# Reading an antibody interface: an Fv against an SCP2 domain-containing protein

The target is an SCP2 domain-containing protein from Gammaproteobacteria, and the binder is an antibody Fv. All structures and outcomes here are computed, not measured, with each design judged at its predicted interface.

Target sequence: MDLDELNAYLARLHGLATVEKINVPTEQASGSLKIKFNGDIGTRDNGEIEVEFLDVDSLSLAFSLVGPIKIVIANELVSSYLNENYLETNFNFYQLIDDVGVKWWIYAKNFRAKKLPAFYK

Starting design: VH: QVQLLESGGGLVQPGGSLRLSCAASGFTSFNDYDSWVRQAPGKGLEWVSGIGVNGLRTYYADSVKGRFTISRDNSKNTLYLQMNSLRAEDTAVYYCARDSWDPETKTEEDYWGQGTLVTVSS VL: QSVLTQPPSASGTPGQRVTISCSGSSSNFEKSFFSWYQQLPGTAPKLLIYKNNERPSGVPDRFSGSKSGTSASLAISGLQSEDEADYYCSARDRSTGVIVFGGGTKLTVL

In silico complex, binder last:
Amino acid sequence: MDLDELNAYLARLHGLATVEKINVPTEQASGSLKIKFNGDIGTRDNGEIEVEFLDVDSLSLAFSLVGPIKIVIANELVSSYLNENYLETNFNFYQLIDDVGVKWWIYAKNFRAKKLPAFYK
Amino acid sequence: QVQLLESGGGLVQPGGSLRLSCAASGFTSFNDYDSWVRQAPGKGLEWVSGIGVNGLRTYYADSVKGRFTISRDNSKNTLYLQMNSLRAEDTAVYYCARDSWDPETKTEEDYWGQGTLVTVSS
Amino acid sequence: QSVLTQPPSASGTPGQRVTISCSGSSSNFEKSFFSWYQQLPGTAPKLLIYKNNERPSGVPDRFSGSKSGTSASLAISGLQSEDEADYYCSARDRSTGVIVFGGGTKLTVL
Repeated sequence: MDLDELNAYLARLHGLATVEKINVPTEQASGSLKIKFNGDIGTRDNGEIEVEFLDVDSLSLAFSLVGPIKIVIANELVSSYLNENYLETNFNFYQLIDDVGVKWWIYAKNFRAKKLPAFYK
Repeated sequence: QVQLLESGGGLVQPGGSLRLSCAASGFTSFNDYDSWVRQAPGKGLEWVSGIGVNGLRTYYADSVKGRFTISRDNSKNTLYLQMNSLRAEDTAVYYCARDSWDPETKTEEDYWGQGTLVTVSS
Repeated sequence: QSVLTQPPSASGTPGQRVTISCSGSSSNFEKSFFSWYQQLPGTAPKLLIYKNNERPSGVPDRFSGSKSGTSASLAISGLQSEDEADYYCSARDRSTGVIVFGGGTKLTVL
């Protein structure tokens, strides 16, 4: 799933985004961040989506993130947030944006997205 | 009153282990990249290991990879280096260093401890 | 592992301009930022230059840095006796994230 496809899906999800897991680094792997994007209570929005950011270098997470969310790659802004000396090759500066503005940012190599099974409740 | 202070050095036999600590005090919250740098007696500086701003990435020189582990406990503002399977060539003064970057001013400052001696000898 | 090479020594007289070179062994340094450190006898190193040519607060402007490709240079103008020290270049290999120090240059002020 590319970013445009993911954002089309996220545009329909109006619930609270939840951090499911932050994996700490090991000797063999960098950390990762897993986020679940939820639908609103009472909607017939089928399923939720889980996004995992891989090889996370750094992040800033505000208190809350409520859908609908758009994820953008804003590499031109990274030097306003991070020391250019420590930037990685082939990493992206992701911004997670709600209707108020940028709430979360994540500097990571890539992401993967997984649609969760639909609920008919 | 910014200060870094290493501890945990000493004499150890080959194959032994040590854990170094680096206590940080007086720092404001900046984007900090922390590292261990060693200097063998009469020799130059050798970077050993580094840990990124949020502790989510760690880096190792090839000479220590698989034997040393860097970590940071932000609640104690303390950097650690776990050194296992020590060898004679690991004998050095070990410095902790913090590279602090202020995103508002876009300026960088470095801070170094005074060092702790590790001697690996029979 | 990538290597940074410095001359083992340099010298000058007070008031002169001295340069210290730093040559990278790998194209991996092409997009790296170079730093320079001063180490006075019996002390920890101190950052002189970051991002190729920037100075931390408190470093006089007679210290300057430059980069060309995978090589860097430190210049010290208006040389003073207290500049007698060891000088190290350093760069981060952006493909691996490891930091490399040069072998160091002992600067003597005659």

HC and LC mark the binder's heavy and light chains, numbered sequentially along each chain rather than by an antibody convention.

The starting design sits across two neighbouring patches. CDR-H2 lies along target residues V56 to L59, where a loop runs into a strand, with HC R57 forming salt bridges to target D57 and E88. The other loops surround the target stretch from Y81 to T89. There, HC Y33, HC D99 and LC R92 gather around target Y86, HC W101 rests against target Y81, L82 and N83, and LC K51 pairs with target E84.

Each variant is built on, and compared with, the working design, meaning the best so far.

## 1. HC Y33F + LC S95R

HC Y33 in CDR-H1 lies against target Y86, while LC S95 in CDR-L3 only grazes target T89. The variant scores far below the starting design and has no reliably predicted binding mode. Phenylalanine keeps the ring, so the missing hydroxyl or the bulky new arginine may be responsible, but the pair cannot be separated.

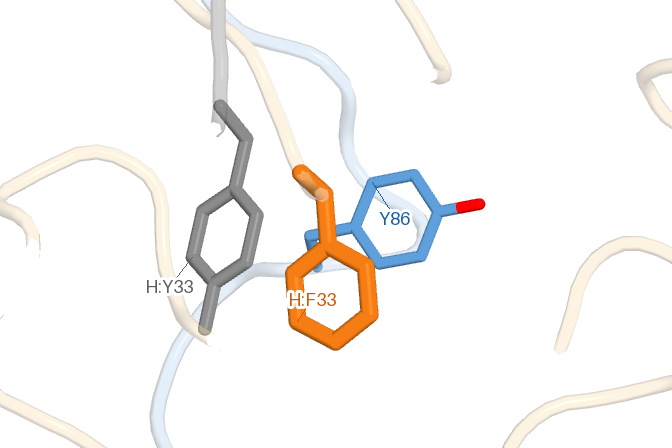
HC Y33F beside target Y86, with the old side chain in gray, the new one in orange and target residues in blue. Throughout, dashed lines are the polar contacts of just the one model drawn; the discussion ignores those that don't recur across predictions.

## 2. HC N54D + HC D99T

HC N54 in CDR-H2 contacts target S58 and hydrogen-bonds to the target L59 backbone. HC D99 in CDR-H3 touches and hydrogen-bonds to target Y86. The modelled interface deteriorates sharply, leaving the Fv's placement uncertain. Aspartate at HC 54 would bring negative charge near target D57, and threonine may be a poor substitute for the carboxylate that meets target Y86.

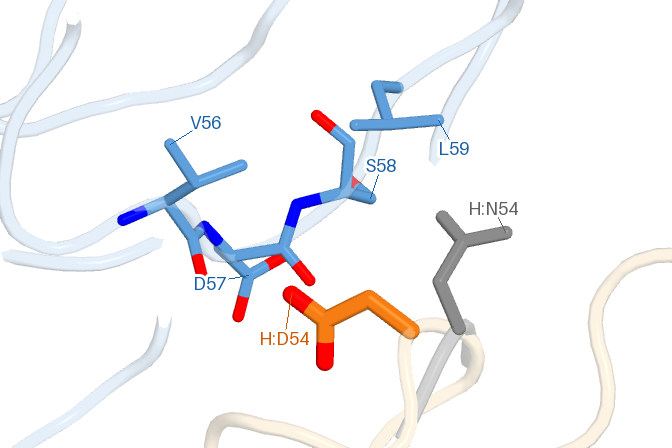
HC N54D, superposed on the earlier pose, with target V56, D57, S58 and L59.

## 3. HC G55H + LC F33H

HC G55 in CDR-H2 brushes target P25, and LC F33 in CDR-L1 rests against target E84 and N85. The result is a large predicted loss, with no dependable pose. Histidine may crowd the turn that glycine occupies, or provide a smaller, more polar surface than phenylalanine against the target loop.

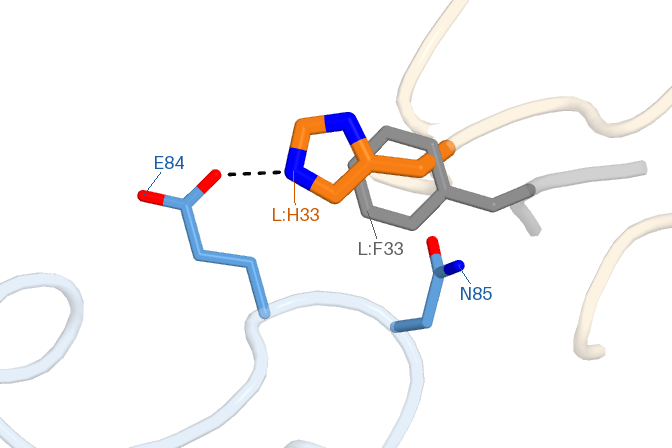
LC F33H with target E84 and N85.

## 4. HC Y33V + HC D99S

Both original residues contact target Y86, HC Y33 by packing and HC D99 by a hydrogen bond as well. This pair is expected to reduce affinity greatly, and the complex cannot be modelled with confidence. Shortening both side chains probably dismantles much of the cradle around that tyrosine.

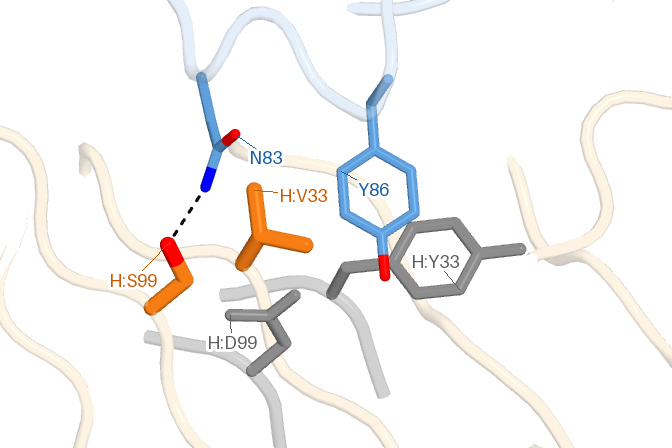
HC Y33V + HC D99S with target N83 and Y86.

## 5. HC L56I + LC R94D

HC L56 in CDR-H2 nestles against target V56 and L59 and shares a backbone hydrogen bond with target G31. LC R94 in CDR-L3 contacts target L87 and hydrogen-bonds to its backbone, while its own backbone bonds to target T89. The variant falls far below the working design, with no trustworthy docking. Reversing a charge near acidic target E88 is a plausible cause, although isoleucine's branching could also alter the hydrophobic fit.

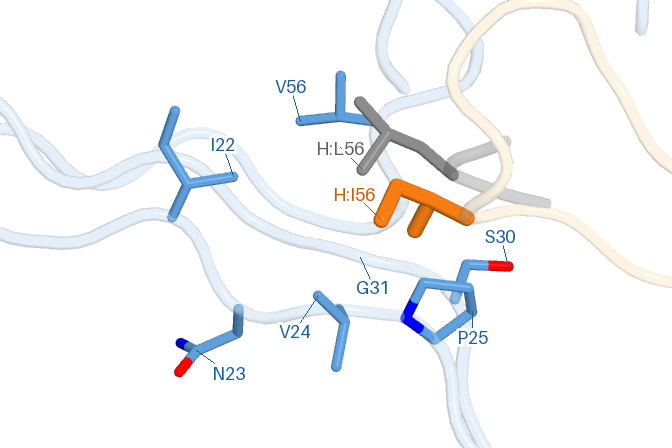
HC L56I, superposed on the earlier pose, among target I22, V24, G31 and V56.

## 6. HC G52R + HC N54S

In CDR-H2, HC G52 has no persistent target contact, while HC N54 meets target S58 and the L59 backbone. The modelled interface improves, and this variant becomes the working design.

HC R52 forms a salt bridge with target D57, hydrogen-bonds to target S58 and lies against target D57 and Y86. HC S54 bonds to the target D57 backbone. Elsewhere, HC L56 loses target L59 and LC R94 loses its bond to target T89. Arginine appears to fill unused space with a complementary charge, and the smaller serine may make room for it, so credit belongs to the pair.

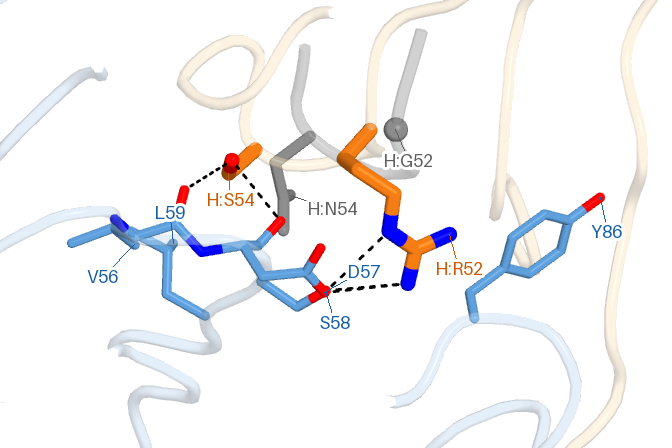
HC G52R + HC N54S with target D57, S58, L59 and Y86.

## 7. HC G55Y + HC R57L

HC G55 only skims target P25. HC R57, also in CDR-H2, stretches across target D55, V56, D57 and F91 and forms a salt bridge with target E88. A large predicted loss follows.

The pose shifts. HC Y55 makes only glancing contact with target P25 and T26, and HC L57 simply rests on target E88. Hydrogen bonds from HC R52, S54 and L56 to target S58, D57 and G31, respectively, disappear. Leucine cannot answer the acidic surface, and tyrosine may help push the loop out of place.

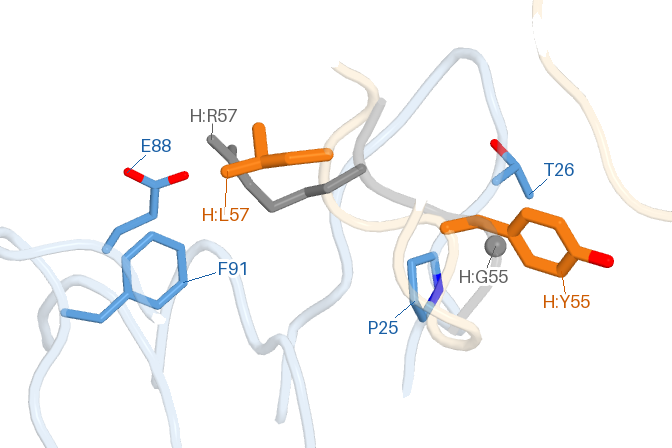
HC G55Y + HC R57L with target P25, T26, E88 and F91, the earlier binder superposed on the new pose.

## 8. HC R52N + LC R92M

HC R52 engages target D57, S58 and Y86. LC R92 in CDR-L3 lies against target Y86, bonds to the target L87 backbone and pairs with target E88. The variant scores far below the working design, and its orientation on the target is unresolved. Both replacements are neutral, so the likely cost is lost charge pairing with target D57 and E88.

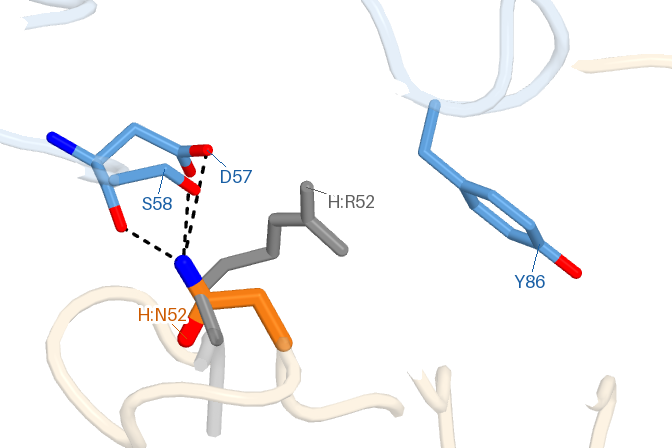
HC R52N with target D57, S58 and Y86.

## 9. HC D32P + LC R92Y

HC D32 in CDR-H1 hydrogen-bonds to target N83 and touches target Y86, while LC R92 holds target Y86, L87 and E88. The modelled interface deteriorates greatly.

HC P32 makes no lasting contact. LC Y92 still meets target Y86 and hydrogen-bonds to target E88, but the salt bridge and the bond to the target L87 backbone are gone. HC R52 trades its bond to target S58 for one to the target Y86 backbone, and some packing is gained nearby. These gains apparently cannot offset the lost polar contacts or a possible distortion of CDR-H1 by proline.

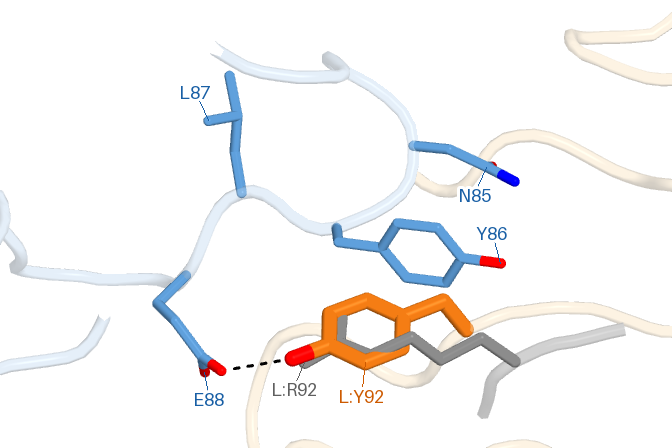
LC R92Y with target N85, Y86, L87 and E88.

## 10. HC R52D + HC L56F

HC R52 pairs with target D57, and HC L56 now sits among target I22, G31 and V56. These substitutions are expected to reduce affinity severely, and no convincing complex emerges. Aspartate would face a like charge, while phenylalanine may be too large for the space that leucine fills.

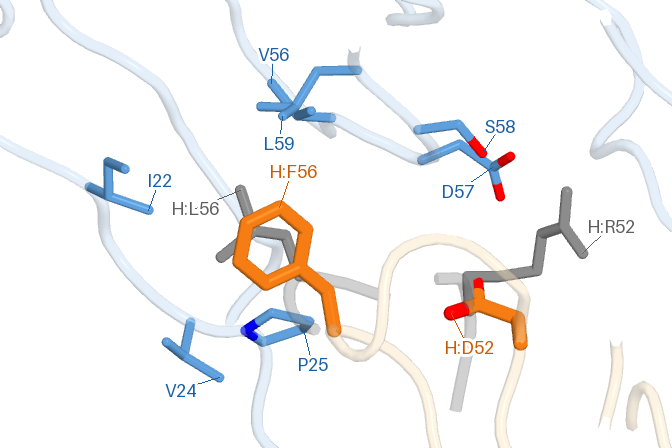
HC R52D + HC L56F with target I22, V24, V56, D57 and S58.

## 11. HC F30E + HC S100T

Neither HC F30 in CDR-H1 nor HC S100 in CDR-H3 touches the target consistently. The variant scores above the working design and replaces it.

HC E30 hydrogen-bonds to target S60 and lies against target W105, both strand residues, while HC T100 remains out of contact. HC R52 gives up its packing with target Y86, and HC R57 its packing with target V56. Glutamate plausibly helps by extending the interface to a hydroxyl partner, though an indirect contribution from threonine cannot be excluded.

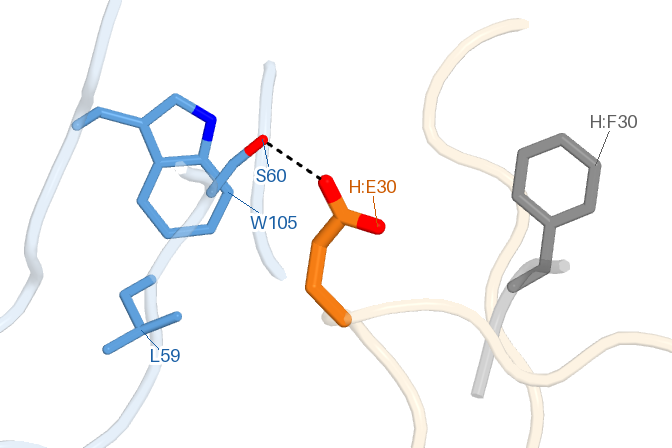
HC F30E with target L59, S60 and W105, the earlier binder superposed on the new pose.

## 12. LC T96V + LC I99V

In CDR-L3, LC T96 has no regular target contact and LC I99 just reaches target Y86. The outcome is a predicted loss, though a moderate one. Neither valine keeps up a contact with the target. HC E30 loses target W105 and HC R57 regains target V56, but these distant changes do not clearly explain the result.

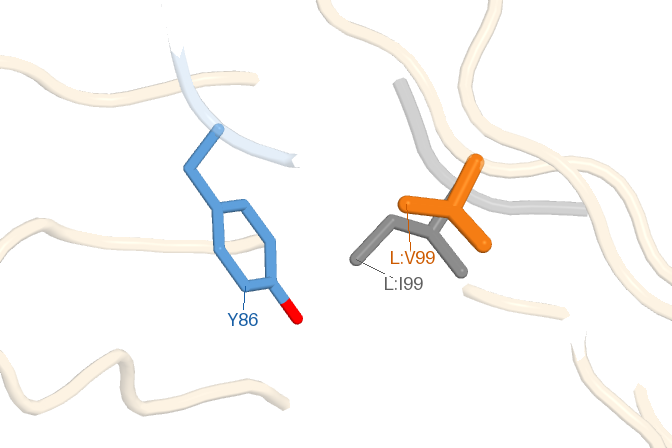
LC I99V beside target Y86.

## 13. HC R57L + HC W101P

HC R57 now forms salt bridges with target D55 and E88 and lies along target D57 and F91. HC W101 in CDR-H3 covers target L82 and N83. The variant lands far below the working design, without a credible pose. Leucine removes the charge, as in variant 7, while proline removes a broad aromatic surface and may reshape CDR-H3.

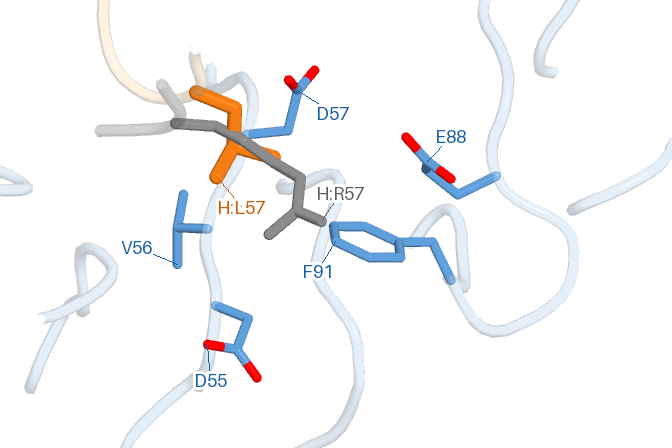
HC R57L with target D55, V56, D57, E88 and F91.

## 14. HC R52E + HC R57P

Between them, these CDR-H2 arginines pair with target D55, D57 and E88. The predicted loss is again large, and the binding mode is left in doubt. The loop exchanges its positive charges for a negative one opposite an acidic patch, which probably turns attraction into repulsion. Proline may also strain the backbone.

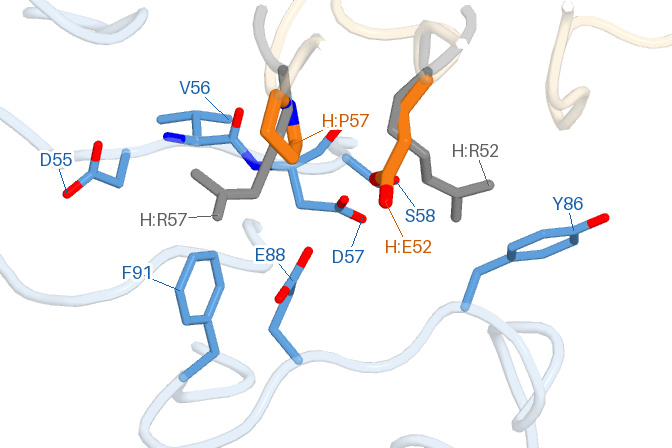
HC R52E + HC R57P, superposed on the earlier pose, with target D55, D57, S58, E88 and F91.

## 15. HC V53A + LC G97Q

HC V53 in CDR-H2 and LC G97 in CDR-L3 both lack stable contacts with the target. The pair is expected to enhance affinity, and it is carried into the working design.

LC Q97 lies against target E88 and hydrogen-bonds to it, while HC A53 stays out of contact. HC N31 gains a bond to the target N83 backbone, LC R92 gains one to the target Y86 backbone, and HC R57 adds packing against target E88. HC P103 loses target Y81. Glutamine's amide suits a carboxylate and may help settle the whole target loop, although alanine's share is unknown.

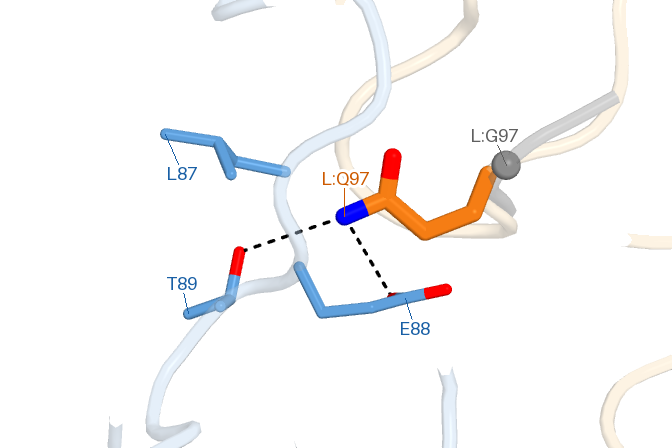
LC G97Q with target L87, E88 and T89.

## 16. HC R52G + HC D99N

HC R52 engages target D57 and S58, and HC D99 hydrogen-bonds to target Y86. The modelled interface deteriorates markedly.

HC G52 hardly reaches target D57, and HC N99 stays against target Y86 without the hydrogen bond. HC Y33 picks up contacts with target D57, and HC N31 takes over target W105 from HC E30 but loses its bonds to the target Y81 and N83 backbones. The starting design also has glycine at HC 52, so this loss may reflect both the surrendered salt bridge and the amide's weaker ability to accept a hydrogen bond.

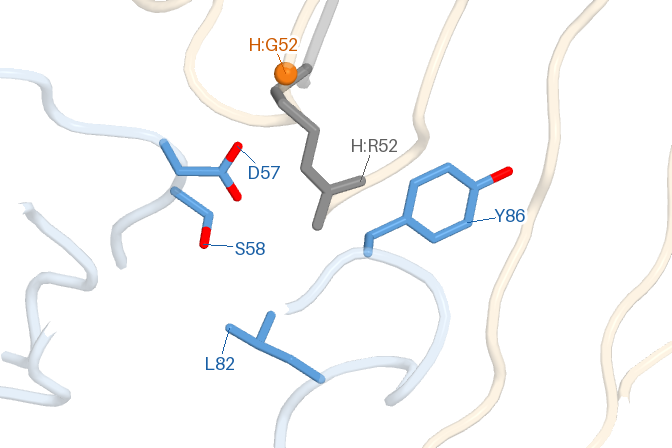
HC R52G with target D57, S58, L82 and Y86.

## The final design

Variant 15 is the best overall. It scores far above the starting design and has a confidently predicted interface. It carries HC F30E + G52R + V53A + N54S + S100T, together with LC G97Q.

Final design: VH: QVQLLESGGGLVQPGGSLRLSCAASGFTSENDYDSWVRQAPGKGLEWVSGIRASGLRTYYADSVKGRFTISRDNSKNTLYLQMNSLRAEDTAVYYCARDTWDPETKTEEDYWGQGTLVTVSS VL: QSVLTQPPSASGTPGQRVTISCSGSSSNFEKSFFSWYQQLPGTAPKLLIYKNNERPSGVPDRFSGSKSGTSASLAISGLQSEDEADYYCSARDRSTQVIVFGGGTKLTVL

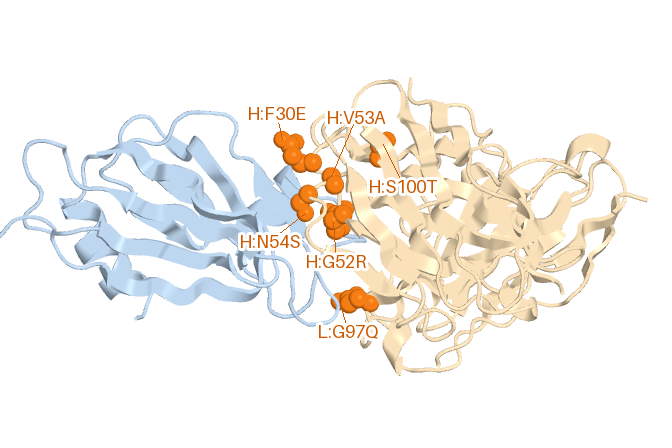
The final complex, with the target in pale blue, the binder in pale orange and side chains that differ from the start as orange spheres.

## What this target wants from a binder

Every substitution was tested with a partner, so preferences at single positions are inferences.

Above all, the predictions favor long, positively charged side chains facing the acidic patch: HC R52 at target D57, HC R57 at target D55 and E88, and LC R92 at target E88. HC Y59 and LC Q97 add neutral hydrogen bonds to target E88. LC K51 pairs with target E84, though it was never varied.

Around target Y86, they favor the aromatic HC Y33 and the carboxylate of HC D99. The rest of that loop is met by the rings of HC W101 and LC F33, and by backbone-directed hydrogen bonds from HC N31, LC R92 and LC R94. Leucine at HC 56 suits the hydrophobic patch of target I22, V24 and V56, with small residues at HC 54 and 55 beside it. Glutamate at HC 30 extends the interface to target S60 and W105.

The predictions disfavor neutralizing or reversing the interface arginines, bringing acids near target D57 or E88, trimming the partners of target Y86, enlarging HC G55 and putting proline at contact positions. Each predicted gain instead gives a previously idle position a polar side chain able to reach the target, while leaving the central contacts largely intact.